# Nanobody variants against adenylate kinase

The target was adenylate kinase from Clostridiaceae.

Target sequence: MDKAFKVYIIGSVASGKTTLAKKISESSGIPYYELDNVIWKKHEDGDIKRTAEERDEIFNNIVNKDSWIIEDVCRSCFKDGLKKADLIIVLDIPAFYRKKNILLRWIKQNLGLEKSDYKPTIKMLRLMYKWCNEYDDKKDQFMKKIDPYMDKVKIMKTYPKYDII

Starting nanobody, numbered sequentially along the chain: EVQLVESGGGLVQPGGSLTLSCAASGFTISEYEMAWYRQAPGKKRELVAYIYIDGFTDYMKSVKGRFTISRDNAKNSVYLQMNSLRAEDTAVYYCAAFDHLGELEYWGQGTLVTVSS

The predicted pose of the binder on its target:
Amino acid sequence: MDKAFKVYIIGSVASGKTTLAKKISESSGIPYYELDNVIWKKHEDGDIKRTAEERDEIFNNIVNKDSWIIEDVCRSCFKDGLKKADLIIVLDIPAFYRKKNILLRWIKQNLGLEKSDYKPTIKMLRLMYKWCNEYDDKKDQFMKKIDPYMDKVKIMKTYPKYDII
Amino acid sequence: EVQLVESGGGLVQPGGSLTLSCAASGFTISEYEMAWYRQAPGKKRELVAYIYIDGFTDYMKSVKGRFTISRDNAKNSVYLQMNSLRAEDTAVYYCAAFDHLGELEYWGQGTLVTVSS
Repeated sequence: MDKAFKVYIIGSVASGKTTLAKKISESSGIPYYELDNVIWKKHEDGDIKRTAEERDEIFNNIVNKDSWIIEDVCRSCFKDGLKKADLIIVLDIPAFYRKKNILLRWIKQNLGLEKSDYKPTIKMLRLMYKWCNEYDDKKDQFMKKIDPYMDKVKIMKTYPKYDII
Repeated sequence: EVQLVESGGGLVQPGGSLTLSCAASGFTISEYEMAWYRQAPGKKRELVAYIYIDGFTDYMKSVKGRFTISRDNAKNSVYLQMNSLRAEDTAVYYCAAFDHLGELEYWGQGTLVTVSS
């Protein structure tokens, strides 16, 4: 297989984009990158925002490689990934299933069965649902960013359970 | 229009204290991560203190125990209490705000803190 293959996976939190990125990476041998890790860097008590200069340097180093898999919520700062990608996968999972997954993870975090980036309070759960709705409200806007590249877009409306490639 | 306006900088002697304030307008800080950064001449901008949406805080190692970040959501303001100031704390201090995605970045114009005997 040619090593020059570039995949951009787009989806909200709880859409399964990281799982899909891992599966494509395992089957292809191409490294994957969660762009949250380009936005945030690990610190002692949580993740801290990188400056735009640091973020852009790391991002450019990734997407200037011959092969990569990136996954994100389609942030504007990473729009060059749309241009450079060979394949764009949009995980357009219905909000009901994404909100169900948010609640299940919140319950696990309160039971100590899963680590959380935020303290799993009721306030945080309410914020996560608000952010889920905001993603859906902005969907038309980010789909306009993708419109020039529709010839390389694959839209998926169900959680991926198998290798897509 | 979104603005962050820092105030409270100035000249202070080593061992002294200073409180920086950052007033936000055009957005509600309660849904944002807030931070103080600083930049000394010829140096890269570096994180000083960070306050998460849920209220937890984080500090660079050299300021732990001396500096305290806090927020007042009712006043839409963030503060940096700086105690036991040292010459190496001399820098321009910037207030920053980041949304929960880290996509939106708002920065103040900076306030100069000079620690000199």

All structures were computed, and the effects on binding were predicted from those models rather than measured.

Step 1. With histidine in place of Asp58 in CDR2, the nanobody was expected to bind far more tightly. The aspartate had hydrogen-bonded to the target's His43 and Asp45 backbone, but its charge lay close to those of Glu44 and Asp45. Histidine gave up those bonds and rested against target His43 and Ile48, so relief of repulsion probably explained the gain. This variant became the parent sequence.

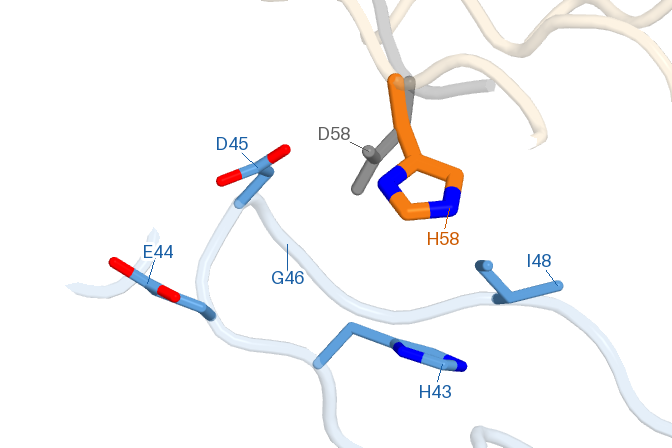
Histidine (orange) in place of Asp58 (gray), with target residues including His43, Glu44, Asp45 and Ile48 in blue. Here and below, any dashes link polar atoms that lie close in one sampled model; the description keeps to bonds found in a majority of the models.

Step 2. Applied to the parent sequence, asparagine in place of Tyr50 in CDR2 disfavored predicted binding. The tyrosine had lain against target Ile48 and hydrogen-bonded to the Lys49 backbone. Asparagine bonded to the Asp47 backbone instead, apparently a poor exchange, and binder His58 lost contact with target His43. Tyr50 stayed.

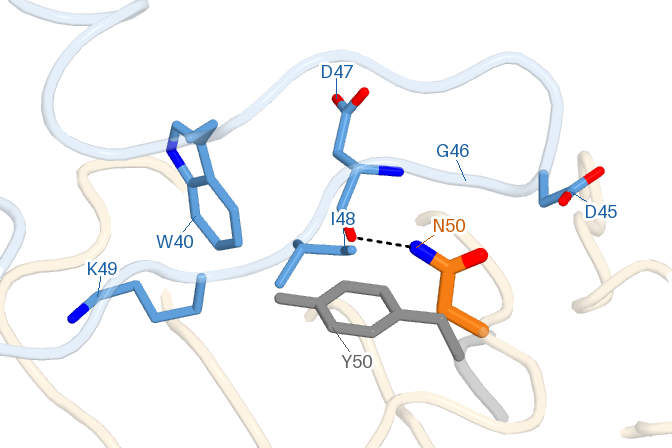
Asparagine in place of Tyr50, with target Asp47, Ile48 and Lys49.

Step 3. Leucine in place of Glu103 in CDR3 was predicted to be highly detrimental to binding and was dropped. The glutamate had sat against target Arg75 and hydrogen-bonded to the Ser76 backbone. The variant could not be placed reliably, so the loss of an acid beside that arginine was only a plausible cause.

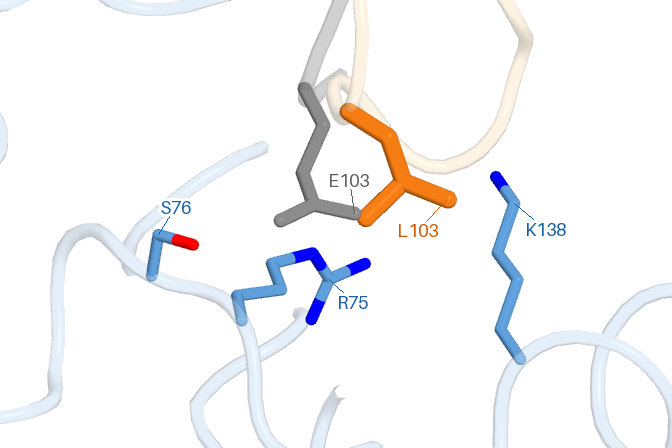
Leucine in place of Glu103, overlaid on the parent's pose, with target Arg75 and Ser76.

Step 4. A variant with methionine in place of His100 in CDR3 was expected to bind much more weakly and was set aside. Histidine had both packed against target Trp131 and hydrogen-bonded to it, a combination methionine is poorly equipped to supply. No dependable binding orientation emerged to confirm that reading.

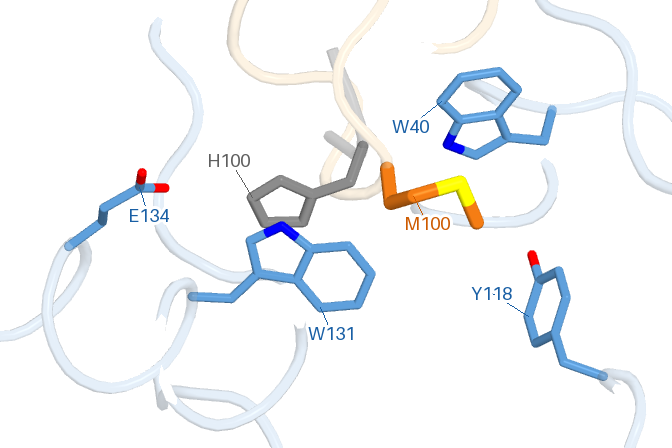
Methionine in place of His100, with target Trp40, Tyr118 and Trp131.

Step 5. Asparagine in place of Tyr52 in CDR2 was binding-neutral in the model. Tyrosine had covered target Gly46 and Asp47, bonding to the latter's backbone, whereas asparagine only grazed Asp45. A new contact between binder Tyr50 and target Lys49 may have compensated. The parent sequence was kept.

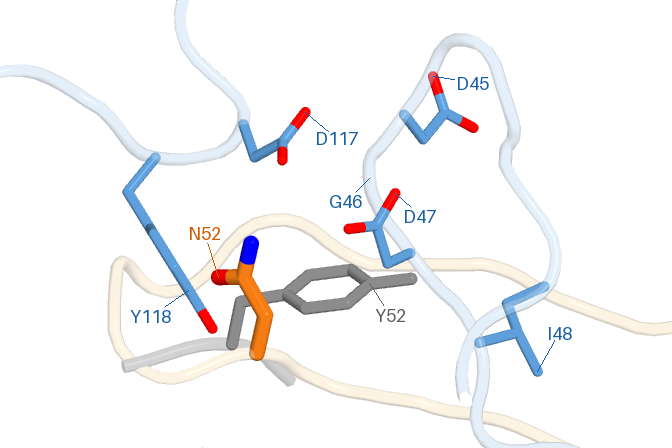
Asparagine in place of Tyr52, with target Asp45, Gly46 and Asp47.

Step 6. Histidine in place of Glu33 in CDR1 was predicted to benefit binding and was carried forward. It preserved the hydrogen bond to target Tyr118 and added packing against Trp40 and Tyr118, while binder Ile53 reached target Met124. A polar ring probably suited these aromatic neighbors better than a carboxylate had.

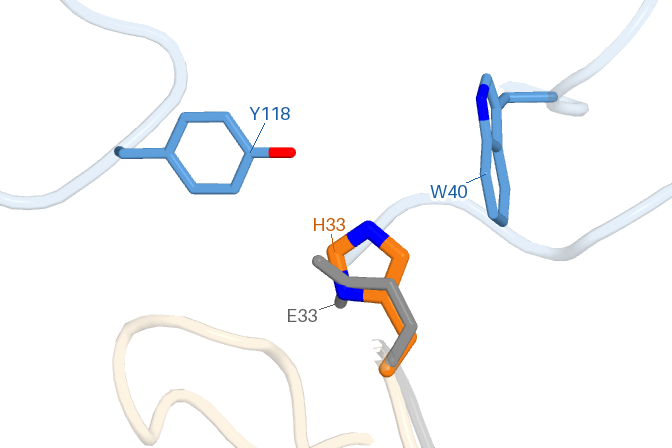
Histidine in place of Glu33, with target Trp40 and Tyr118.

Step 7. With proline in place of Ile53 and threonine in place of Asp54, both in CDR2, weaker binding was expected. The original pair had engaged target Tyr118, Met124 and Trp131, with the aspartate hydrogen-bonding to the Lys119 backbone. Their replacements merely brushed target Lys123. The lost contacts likely mattered, though the cost could not be assigned to either change, and neither was kept.

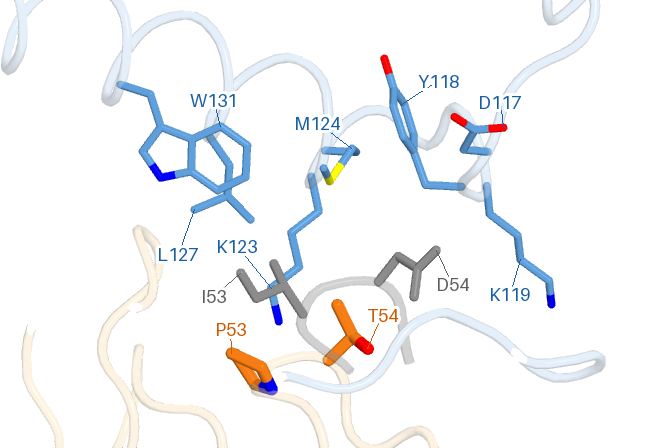
Proline and threonine in place of Ile53 and Asp54, with target Tyr118, Lys119, Lys123, Met124 and Trp131.

Step 8. Applied to the parent sequence, isoleucine in place of His58 left predicted binding about the same. Packing moved from target Asp45 and Ile48 to Asp45 and Gly46. That such different side chains served alike suggested that the main requirement beside this acidic loop was the absence of negative charge. His58 remained.

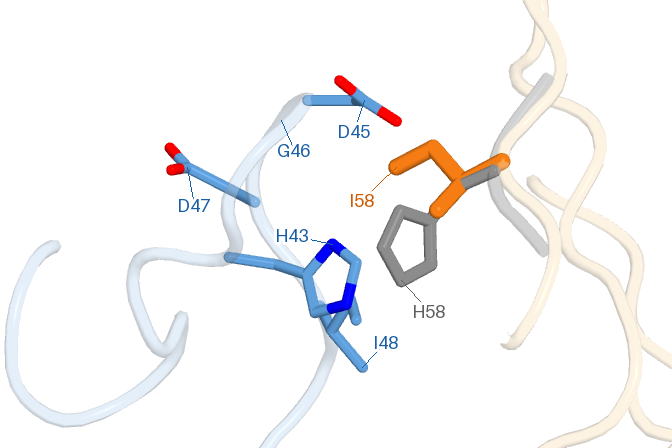
Isoleucine in place of His58, with target Asp45, Gly46 and Ile48.

Step 9. Phenylalanine in place of Tyr50, together with serine in place of Asp99 in CDR3, was predicted to be very harmful to binding. Lacking the hydroxyl, the ring lost its bond to the target's Lys49 backbone and traded Ile48 for packing against Trp40 and Lys49. Binder Leu47 also lost touch with Ile48. Asp99 had only skimmed target Trp40 and serine made no lasting contact, so position 50 was the likelier cause, though unproven. Both changes were discarded.

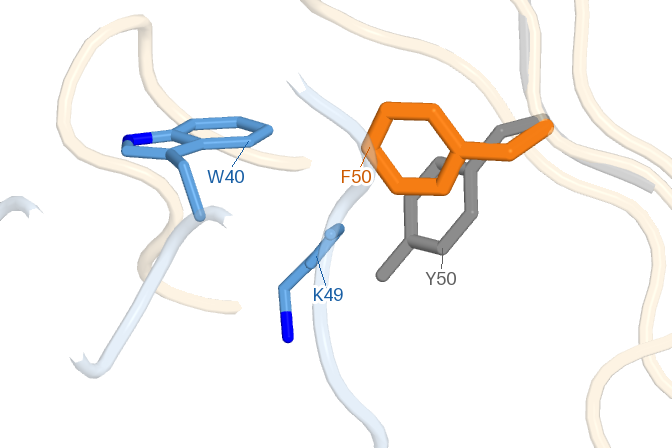
Phenylalanine in place of Tyr50, with the parent overlaid on the new pose beside target Trp40 and Lys49.

Step 10. The variant with glycine in place of Phe56 in CDR2 and serine in place of Asp99 was expected to bind more tightly, and it became the parent sequence. Position 56 exchanged a glancing contact with target Asp45 for one with Lys119, and position 99 still skimmed Trp40. Binder Asp54 gained packing against target Lys119, but the contacts explained little else, and neither change could be credited alone.

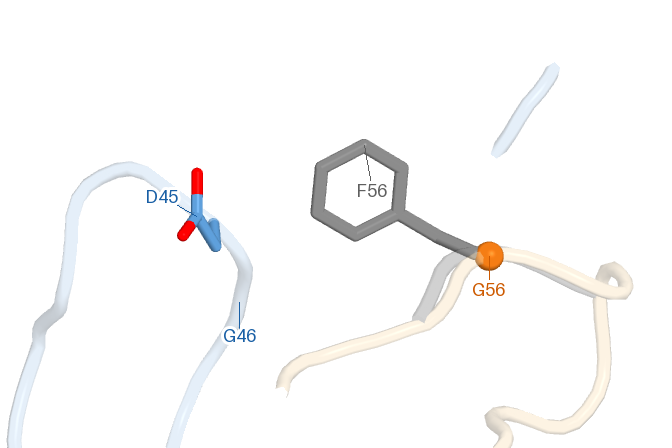
Glycine in place of Phe56, with target Asp45 and Gly46.

Step 11. Glycine in place of Tyr50 strongly disfavored modelled binding and was rejected. Both the packing against target Ile48 and the bond to the Lys49 backbone vanished. Taken with the asparagine and phenylalanine variants, this suggested that the site needed the ring and its hydroxyl together.

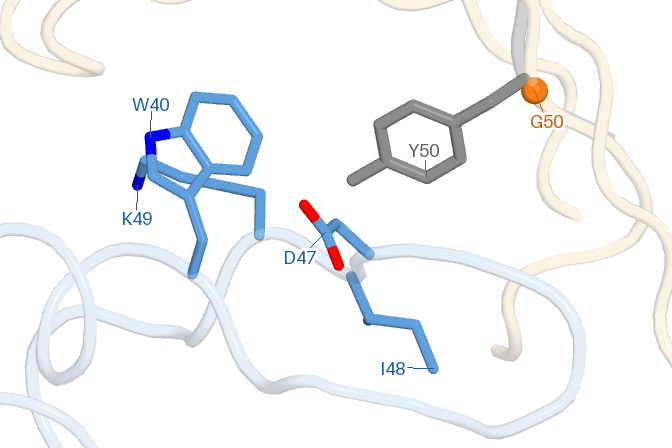
Glycine in place of Tyr50, with target Ile48 and Lys49.

Step 12. Asparagine in place of Thr57 in CDR2 was predicted to be neutral for binding. Either residue made only marginal contact with target Asp45, so there was presumably little to gain or lose. Thr57 was retained.

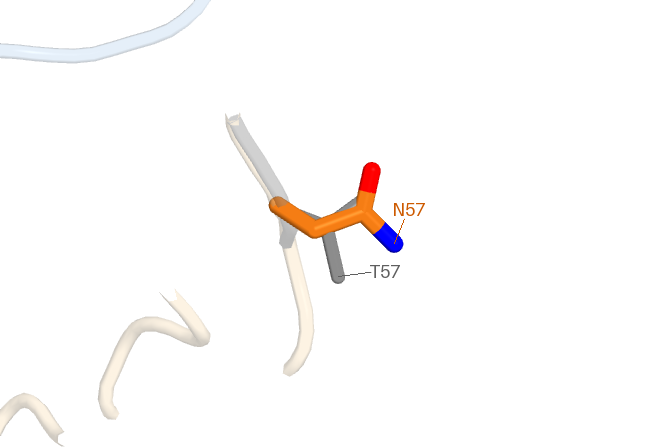
Asparagine in place of Thr57, with no target residue near enough to draw.

Step 13. With phenylalanine in place of Asp54, far weaker binding was expected, and the aspartate stayed. The ring kept contact with target Tyr118 and Met124 and reached Leu127 and Trp131, but forfeited the bond to the Lys119 backbone. Its bulk may also have unsettled the wider interface: binder His33 lost its packing against target Tyr118, Leu47 its contact with Ile48, and Glu105 its salt bridge to Lys49.

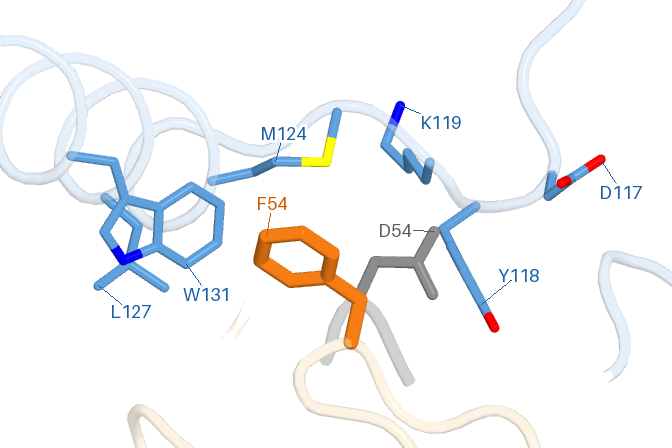
Phenylalanine in place of Asp54, with target Tyr118, Lys119, Met124, Leu127 and Trp131.

Step 14. Aspartate in place of Glu103 was computed to be binding-neutral and was not adopted. The shorter acid held neither the contact with target Arg75 nor the bond to the Ser76 backbone. Given how poorly leucine had fared, charge or polarity seemed to count for more here than those particular contacts.

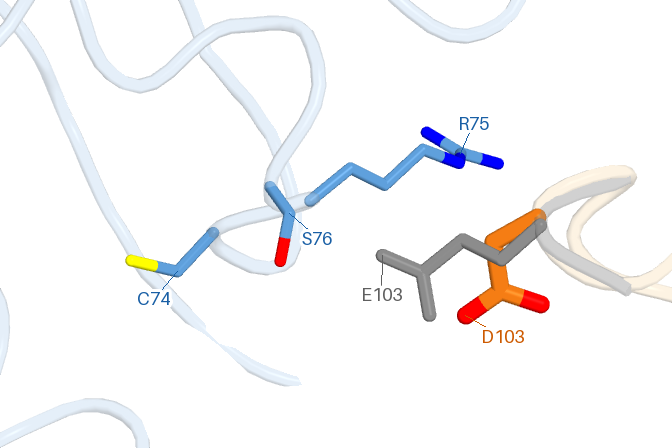
Aspartate in place of Glu103, with target Cys74, Arg75 and Ser76.

Step 15. Arginine in place of Tyr52, combined with threonine in place of His100, was predicted to be severely detrimental to binding. Local contacts did not show why: arginine hydrogen-bonded to the target backbone at Asp45 and Asp47, and threonine kept both packing and a hydrogen bond with Trp131. Losses elsewhere may have contributed, as binder Glu31 ceased packing against target Leu127 and Lys130, and binder Ile53 left Trp131. The two effects could not be separated, and the parent sequence stood.

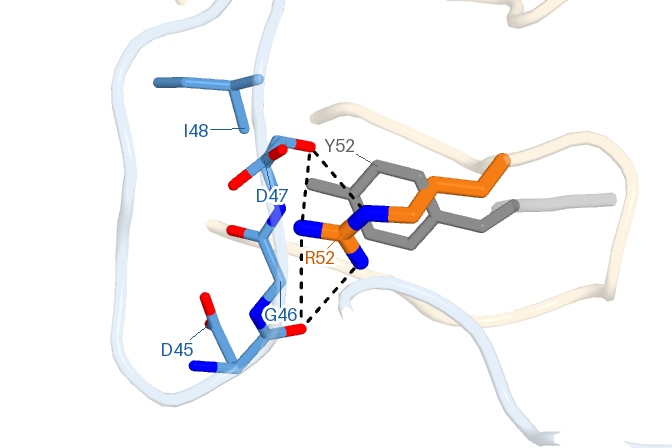
Arginine in place of Tyr52, with target Asp45, Gly46 and Asp47.

Step 16. Serine in place of Gly102 in CDR3 was expected to weaken binding greatly and was not kept. Glycine had lightly touched target Ile39, Trp40 and Lys49. Serine made a backbone hydrogen bond to Lys49, but the nanobody shifted, and despite new contacts elsewhere its Glu31 lost the salt bridge to target Lys130 and the packing against Leu127 and Lys130. The original fit may have depended on glycine's small size or backbone freedom.

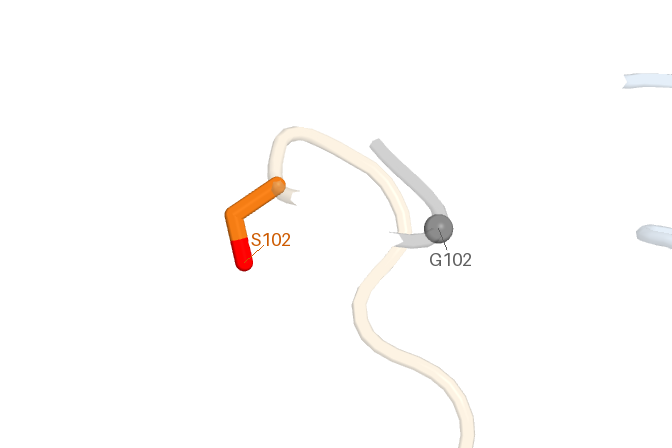
Serine in place of Gly102, with the parent overlaid on the new pose and no target residue near enough to draw.

The best design came from step 10 and was predicted to bind far better than the start. It carried histidine in place of both Glu33 and Asp58, glycine in place of Phe56 and serine in place of Asp99.

Final sequence: EVQLVESGGGLVQPGGSLTLSCAASGFTISEYHMAWYRQAPGKKRELVAYIYIDGGTHYMKSVKGRFTISRDNAKNSVYLQMNSLRAEDTAVYYCAAFSHLGELEYWGQGTLVTVSS

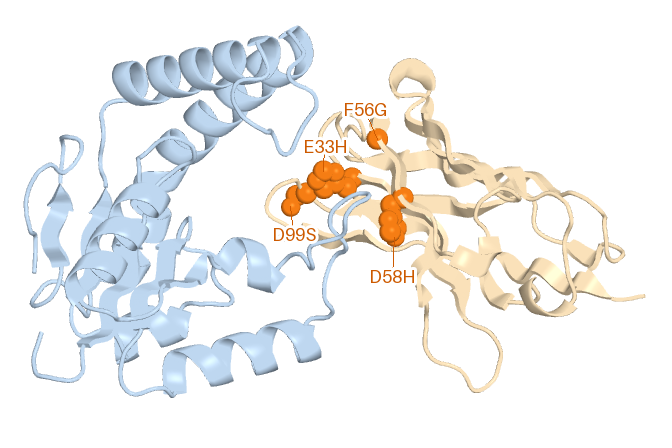
The final complex, with the target pale blue, the nanobody pale orange and the side chains that differ from the start as orange spheres.

Along the target loop from His43 to Lys49, the predictions favored a binder with tyrosine at 50 and a non-acidic residue at 58, supported by Leu47, Phe98 and the Glu105 salt bridge. Facing target Trp40, Tyr118, Met124 and Trp131, they favored histidines at 33 and 100, able both to pack and to hydrogen-bond, alongside hydrophobic Ile53 and the small acceptor Asp54. They also favored an acid at 103 near target Arg75 and a pose that kept binder Glu31 against target Lys130. Binder Gly56 and Ser99 helped as a pair, while positions 52 and 57 tolerated asparagine. They argued against negative charge at 58, trimming Tyr50, a bulky ring at 54, nonpolar replacements at 100 or 103, and a side chain even as small as serine's at 102.